Scientist: What surface does the binder cover? The target is a rubrerythrin diiron-binding domain-containing protein from Clostridium, with this sequence: MDNLKAEVRKSFRTEMFAFGLYTVLGKQYKNFKPNFGEHLQEAGKQEHMHGRIFKHFYQKQYNIELKEEKVCIAVGKCVGHMLRPMPLNKKLKMISDNEAKVSVEIEKKIAEGGNKDYIKALKRILPDEIAHSKIYSEAFEAK

The starting antibody Fv is: VH: QVQLVQSGAEVKKPGESVKVSCKASGYTFTDYLMHWVRQAPGQGLEWMGWIYAKSGYTQYNEKFKGRVTITADKSTSTAYMELSSLRSEDTAVYYCARYGLGLLYWGQGTTVTVSS VL: DIQMTQSPSSLSASVGDRVTITCKASQNIYGALAWYQQKPGKAPKLLISSADTLQSGVPSRFSGSGSGTDFTLTISSLQPEDFATYFCQQSADLPYTFGQGTKVEIK

Backbone model:
Amino acid sequence: MDNLKAEVRKSFRTEMFAFGLYTVLGKQYKNFKPNFGEHLQEAGKQEHMHGRIFKHFYQKQYNIELKEEKVCIAVGKCVGHMLRPMPLNKKLKMISDNEAKVSVEIEKKIAEGGNKDYIKALKRILPDEIAHSKIYSEAFEAK
Amino acid sequence: QVQLVQSGAEVKKPGESVKVSCKASGYTFTDYLMHWVRQAPGQGLEWMGWIYAKSGYTQYNEKFKGRVTITADKSTSTAYMELSSLRSEDTAVYYCARYGLGLLYWGQGTTVTVSS
Amino acid sequence: DIQMTQSPSSLSASVGDRVTITCKASQNIYGALAWYQQKPGKAPKLLISSADTLQSGVPSRFSGSGSGTDFTLTISSLQPEDFATYFCQQSADLPYTFGQGTKVEIK
Repeated sequence: MDNLKAEVRKSFRTEMFAFGLYTVLGKQYKNFKPNFGEHLQEAGKQEHMHGRIFKHFYQKQYNIELKEEKVCIAVGKCVGHMLRPMPLNKKLKMISDNEAKVSVEIEKKIAEGGNKDYIKALKRILPDEIAHSKIYSEAFEAK
Repeated sequence: QVQLVQSGAEVKKPGESVKVSCKASGYTFTDYLMHWVRQAPGQGLEWMGWIYAKSGYTQYNEKFKGRVTITADKSTSTAYMELSSLRSEDTAVYYCARYGLGLLYWGQGTTVTVSS
Repeated sequence: DIQMTQSPSSLSASVGDRVTITCKASQNIYGALAWYQQKPGKAPKLLISSADTLQSGVPSRFSGSGSGTDFTLTISSLQPEDFATYFCQQSADLPYTFGQGTKVEIK
């Protein structure tokens, strides 16, 4: 049983969802602080690239096309709109905490080893996820 | 303010090693990756690797295969890059840089000259 | 490794000119491209990340565009302080790689 196949597909979906979410939040909070909206949208572009890295790996490794990119992005955008009533500090903390958990999961997968191309992809993605985990503290706790 | 202060210039002979330091201040050192990049005289930039000081994880450019070691001392907020078996083509300015979301801070650079 | 090719390798321009520098990747880098400015004896300065995101404190006359393999840095009205060497850098795949640079000189 190739559990990696399912894991990569889930990672692809999660990243595309995150792109949609960050895109909406970046627009909603354009004026919160100078460049804040742009930085959220940049985080979203990084998640989009991560999703495409996982998509490329999946399609090359398994010779199967992943077609659900647009749907996952749309779901992320929908969630971003549904979260509008939540205060920014609360939703940003939730997002940053989730990104921190994701980075820990990536570190564990790298340490476990396995498929070399997949591990290389994880090592490329890890720096960005660590940076995303600091968005809340930079917005609300940085001097 | 974020600051990265590097150690001073070095003159080395082929076959020796060099260890460049990069002391970080103005942020939580363990929260961000530190990258090392070099630039030979009159040439472009070359990425050498990174370290995540929190975990000790590193990633290296395979070009340097076994010659580069990047380390970090959390207690002094200092990253180190050591390059061994030096060659004349290793003559360059070596930079540390903190990678982050939309922000990148560079050290002042450390000139390493390798000559016989 | 992903090869990054900049053009032109150098150009001469006058204050007020519109300057365009291109960067081509040997394979799809999506939008994972940064532009740096470097003056002699100084560390590079990040101008633009993710192809088109202008960094804080960088003048609005700088802009970036592109996706996939073809990218452009534009300076809409060249100023005296803009005479420098410009580098692109991809971060889509390891190792990260830089273009060889474009030197912008005073005419």

Colleague: It covers a mostly helical face, with charged side chains around nonpolar spots such as the target's Met49 and Pro127. Numbering runs sequentially along each chain. Structures and binding effects alike are computed, reflecting a model's assessment of the interface rather than measurement.

Scientist: What does mutating heavy-chain leucine 101 to aspartate do?

Colleague: Predicted affinity decreases, so the starting design stays. The leucine grazes the target's His39, Ala43, Gln46 and His132. Aspartate hydrogen-bonds to His39 but sits against Glu42, and repulsion between the two acids probably outweighs that bond.

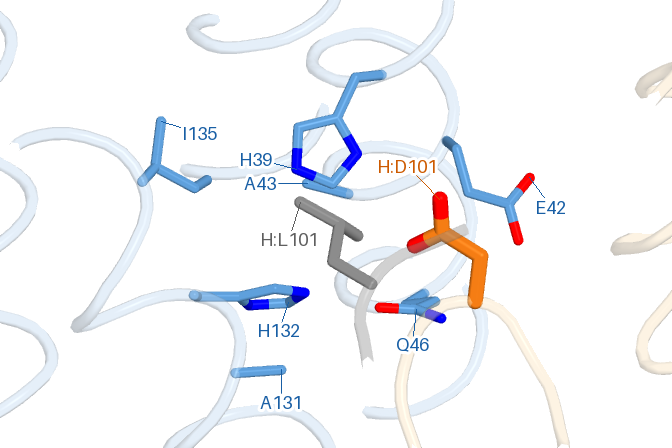
Heavy-chain leucine 101 to aspartate, with the old side chain gray, the new one orange, and target residues including His39 and Glu42 blue. Dashes in these pictures mark polar contacts in a single prediction; a bond that most other predictions lack is treated as absent in the text.

Scientist: And light-chain tyrosine 30 to proline?

Colleague: That mutant ranks lower and is dropped. Tyrosine lies against the target's Met49 and Arg52, whereas proline reaches only Met49. Losing the arginine contact is a likely cause, and proline may also constrain the loop.

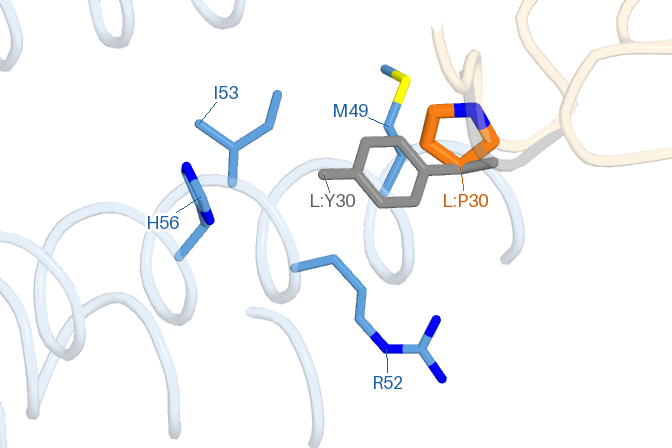
Light-chain tyrosine 30 to proline, near the target's Met49 and Arg52.

Scientist: How about heavy-chain glycine 102 to phenylalanine with light-chain leucine 94 to tyrosine?

Colleague: Predicted affinity increases, and this becomes the working design. Where glycine makes no lasting contact, phenylalanine rests against the target's His39 and Glu138, plausibly filling unused space. Tyrosine keeps leucine's packing with the target's Lys123 and Arg124, and trades a backbone hydrogen bond to Lys120 for a bond to Lys123's backbone. Either mutation could account for the gain.

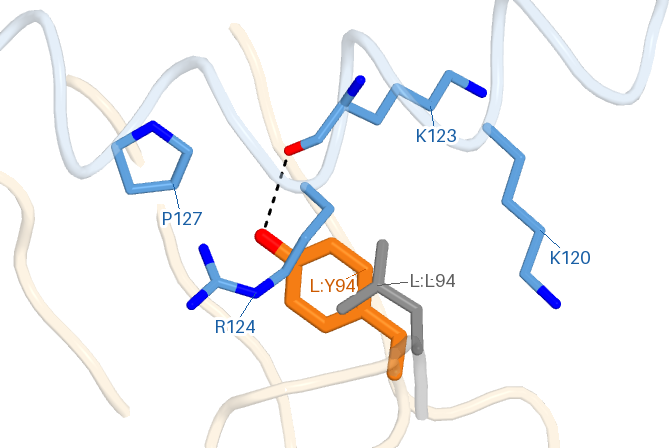
Light-chain leucine 94 to tyrosine, beside the target's Lys120, Lys123 and Arg124.

Scientist: What about heavy-chain tyrosine 57 to isoleucine plus light-chain glycine 31 to serine?

Colleague: The pair is computed to be favorable, and both join the working design. Tyrosine only brushes the target's Leu126, while the branched isoleucine settles against Glu107 and Ile110. Neighboring heavy-chain Thr58 gains a backbone hydrogen bond to the target's Lys123. Serine adds just a glancing contact with the target's Lys45. A closer heavy-chain fit may explain the result, but this mutant cannot separate the two mutations.

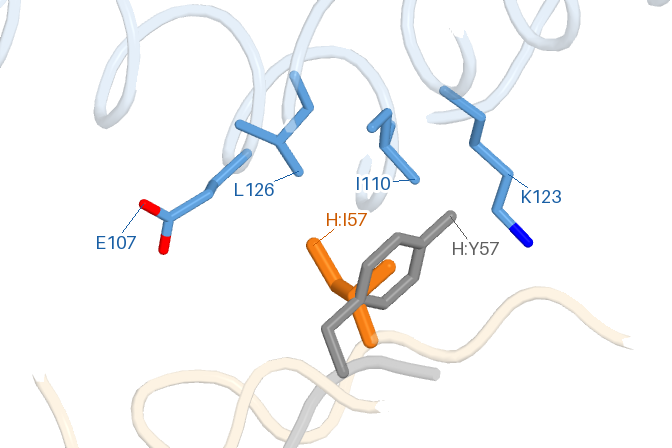
Heavy-chain tyrosine 57 to isoleucine, near the target's Glu107, Ile110 and Leu126.

Scientist: Suppose light-chain tyrosine 30 goes to methionine and light-chain serine 31 to tyrosine?

Colleague: The ranking is about the same, so neither is kept. Methionine preserves the packing with the target's Met49 and Arg52 and adds His48. The new tyrosine lies along Lys45, which serine hardly reaches, and hydrogen-bonds to His48. These extra contacts bring no evident predicted benefit.

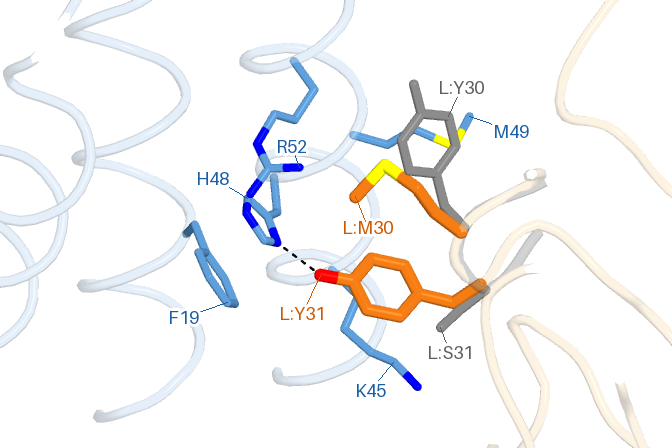
Light-chain tyrosine 30 to methionine and serine 31 to tyrosine, near the target's Lys45, His48, Met49 and Arg52.

Scientist: And heavy-chain threonine 58 to tyrosine with light-chain alanine 92 to arginine?

Colleague: Predicted affinity holds steady, and the working design stands. Heavy-chain position 58 bonds to the target's Lys123 through its backbone with either side chain. Alanine skims the target's Met49 and Arg124, while arginine bonds to Arg124, again through backbone. Elsewhere, heavy-chain Ile57 gains packing with the target's Leu126 and heavy-chain Leu101 loses a backbone bond to His39, changes that may offset each other.

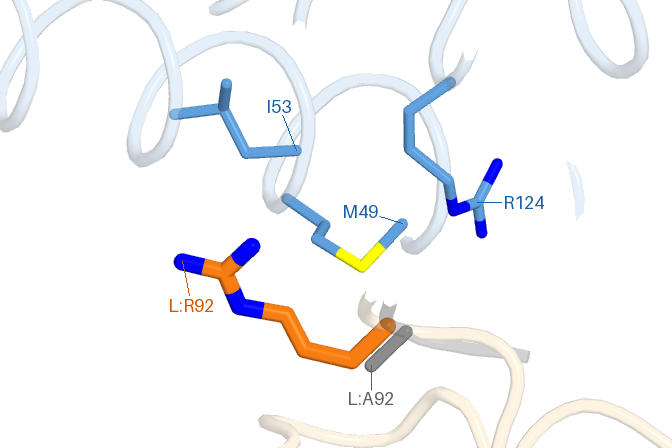
Light-chain alanine 92 to arginine, near the target's Met49, Ile53 and Arg124.

Scientist: What follows from heavy-chain arginine 98 to tyrosine and heavy-chain leucine 101 to methionine?

Colleague: The computed effect is neutral, so both are left out. Arginine scarcely reaches the target's Glu138, and tyrosine has no stable contact. Methionine keeps leucine's packing with the target's Ile135 and lies against His39 and Ala131, without the backbone bond to His39. This pocket seems to accept another flexible nonpolar residue.

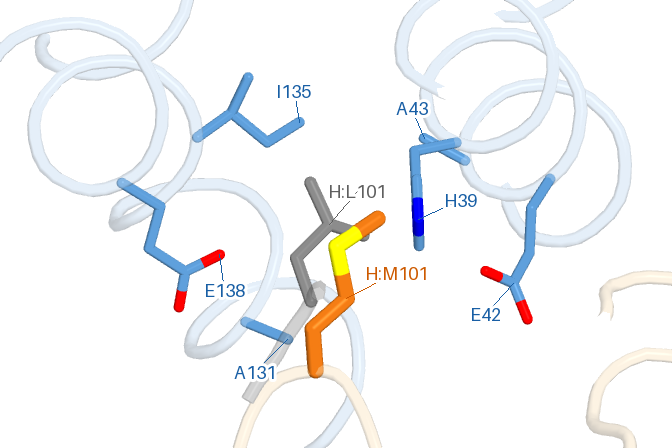
Heavy-chain leucine 101 to methionine, among the target's His39, Ala131 and Ile135.

Scientist: What about heavy-chain leucine 103 to arginine?

Colleague: It ranks higher and enters the working design. Neither side chain contacts the target consistently, so direct contacts don't explain this. Three other heavy-chain residues gain interactions: Ser55 hydrogen-bonds to the target's Glu107, Tyr99 hydrogen-bonds to Asp128, and Leu101 packs against His39. The arginine may act indirectly by shifting how the loops sit.

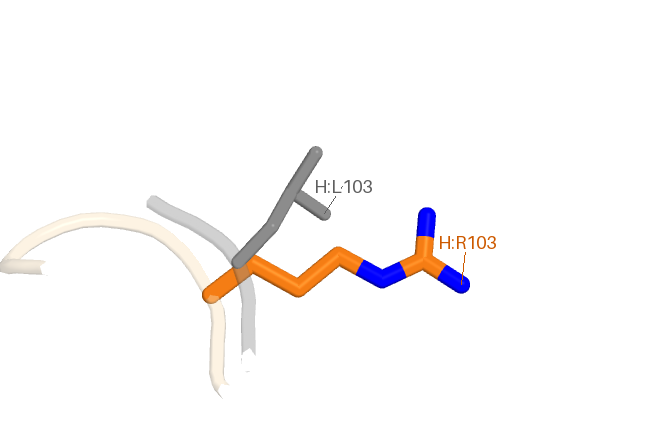
Heavy-chain leucine 103 to arginine, with no target residue near enough to be drawn.

Scientist: And heavy-chain aspartate 31 to tyrosine, with light-chain serine 31 back to glycine?

Colleague: Predicted affinity is essentially unchanged, and neither carries forward. Tyrosine still touches the target's Lys134 but gives up aspartate's salt bridge. A new bridge from heavy-chain Lys54 to the target's Glu107 may compensate. Glycine loses only serine's faint contact with the target's Lys45.

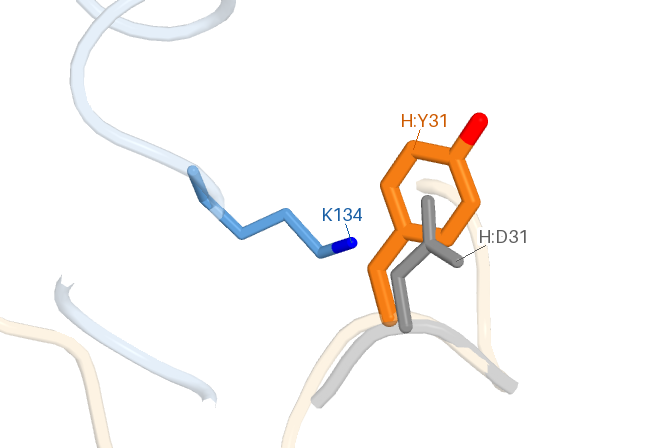
Heavy-chain aspartate 31 to tyrosine, beside the target's Lys134.

Scientist: How does light-chain alanine 92 to serine fare?

Colleague: It ranks level with the working design, which keeps alanine. Both small residues just graze the target's Met49, Ile53 and Arg124, and the added hydroxyl finds no partner there.

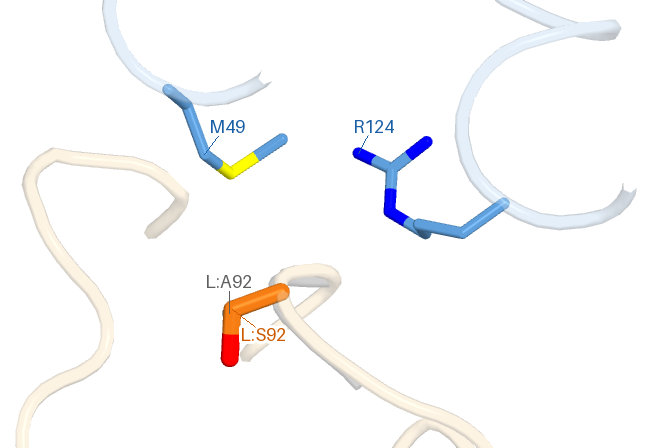
Light-chain alanine 92 to serine, near the target's Met49 and Arg124.

Scientist: What about heavy-chain aspartate 31 to asparagine and light-chain threonine 53 to alanine?

Colleague: Together they are computed to be neutral and are set aside. Asparagine replaces the salt bridge to the target's Lys134 with a hydrogen bond. Threonine touches the target's Glu38, His39 and Glu42, while the smaller alanine keeps only Glu42. Possibly balancing those losses, heavy-chain Lys54 again pairs with the target's Glu107, and light-chain Leu54 gains a backbone bond to Glu38.

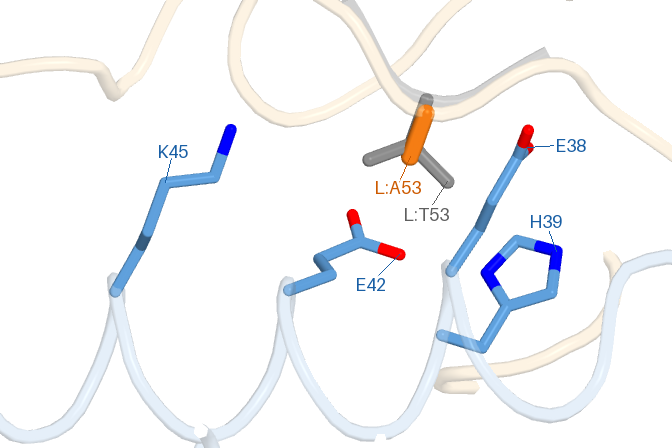
Light-chain threonine 53 to alanine, near the target's Glu38, His39 and Glu42.

Scientist: And light-chain tyrosine 30 to phenylalanine with light-chain leucine 54 to alanine?

Colleague: Predicted affinity barely moves, so the working design remains. Phenylalanine covers the target's Met49 and Arg52 as tyrosine does, suggesting the hydroxyl is dispensable. Alanine loses leucine's backbone bond to the target's Asn35 and only skims Asn35 and His39.

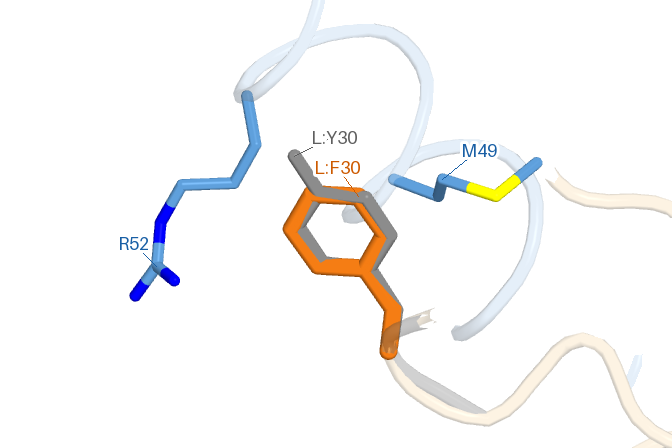
Light-chain tyrosine 30 to phenylalanine, beside the target's Met49 and Arg52.

Scientist: What does light-chain tyrosine 94 to phenylalanine do?

Colleague: The ranking stays similar, and tyrosine is retained. The hydrogen bond to the backbone of the target's Lys123 disappears, but the ring still lies against Lys123 and Arg124 and adds Lys120. Heavy-chain Trp50 also gains contact with Lys123. Packing along these long side chains appears sufficient.

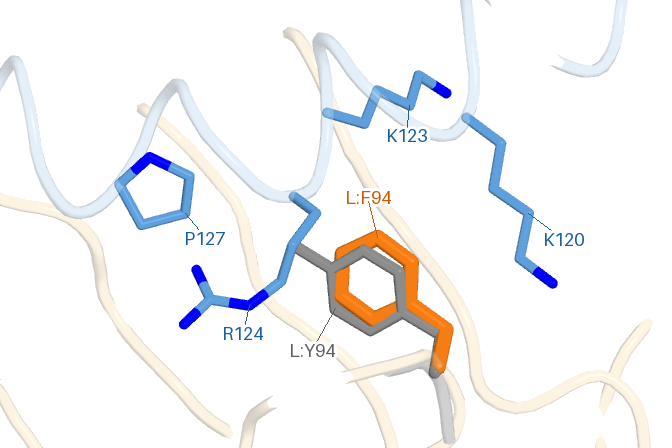
Light-chain tyrosine 94 to phenylalanine, beside the target's Lys120, Lys123 and Arg124.

Scientist: And light-chain serine 91 to glutamine with light-chain aspartate 93 to asparagine?

Colleague: Predicted affinity is comparable, and neither is adopted. Glutamine keeps serine's backbone bond to the target's Arg124. Asparagine loses aspartate's salt bridge to the target's Lys120, hardly touching it, so that bridge may contribute little.

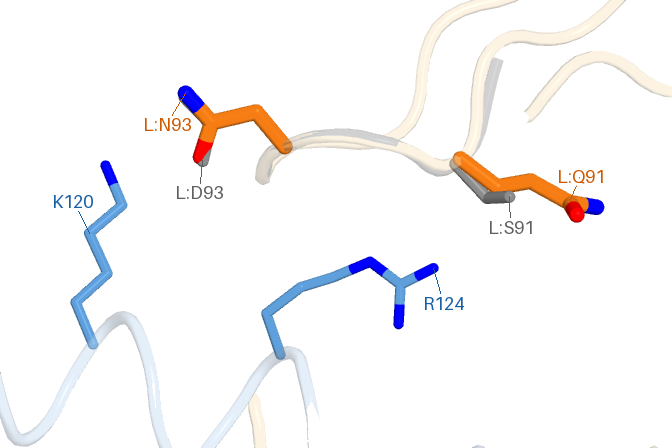
Light-chain serine 91 to glutamine and aspartate 93 to asparagine, near the target's Lys120 and Arg124.

Scientist: Which design comes out best overall?

Colleague: The one with heavy-chain Ile57, Phe102 and Arg103 and light-chain Ser31 and Tyr94. It ranks far higher than the start and has a confidently predicted interface. Its sequence is: VH: QVQLVQSGAEVKKPGESVKVSCKASGYTFTDYLMHWVRQAPGQGLEWMGWIYAKSGITQYNEKFKGRVTITADKSTSTAYMELSSLRSEDTAVYYCARYGLFRLYWGQGTTVTVSS VL: DIQMTQSPSSLSASVGDRVTITCKASQNIYSALAWYQQKPGKAPKLLISSADTLQSGVPSRFSGSGSGTDFTLTISSLQPEDFATYFCQQSADYPYTFGQGTKVEIK

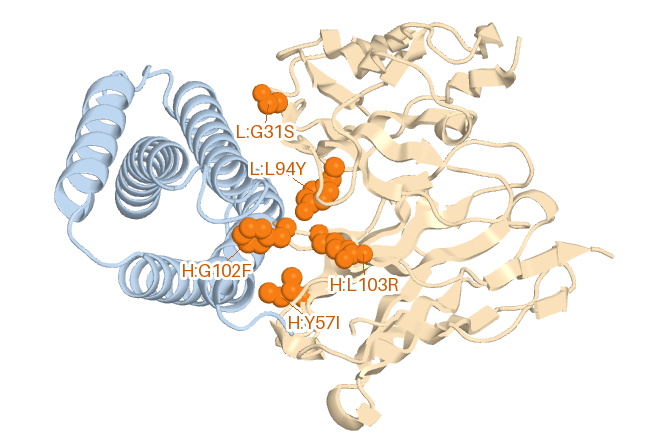
The whole final complex, with the target pale blue, the binder pale orange and side chains that differ from the start as orange spheres.

Scientist: So what does this target want from a binder?

Colleague: The predictions favor nonpolar and aromatic packing backed by hydrogen bonds. In the heavy chain, nonpolar Leu101 and aromatic Phe102 sit by the target's His39 and Ile135, while Leu33, Trp50 and Tyr52 cover Pro127 and Ile130. Heavy-chain Ile57 and Ser55 meet the target's Glu107, and Tyr99 bonds to Gln46 and Asp128. Arginine is favored at heavy-chain position 103, apparently indirectly.

In the light chain, the predictions favor an aromatic ring or methionine at position 30, spanning the target's Met49 and Arg52, and accept either tyrosine or phenylalanine at 94, against Lys123 and Arg124. Light-chain Ser49 and Ser50 supply hydrogen bonds to the target's Glu42, and Asp52 pairs with Lys45. The salt bridges to the target's Lys120 and Lys134 each look replaceable. The predictions argue against proline at light-chain position 30, and against an acid at heavy-chain position 101, beside the target's Glu42.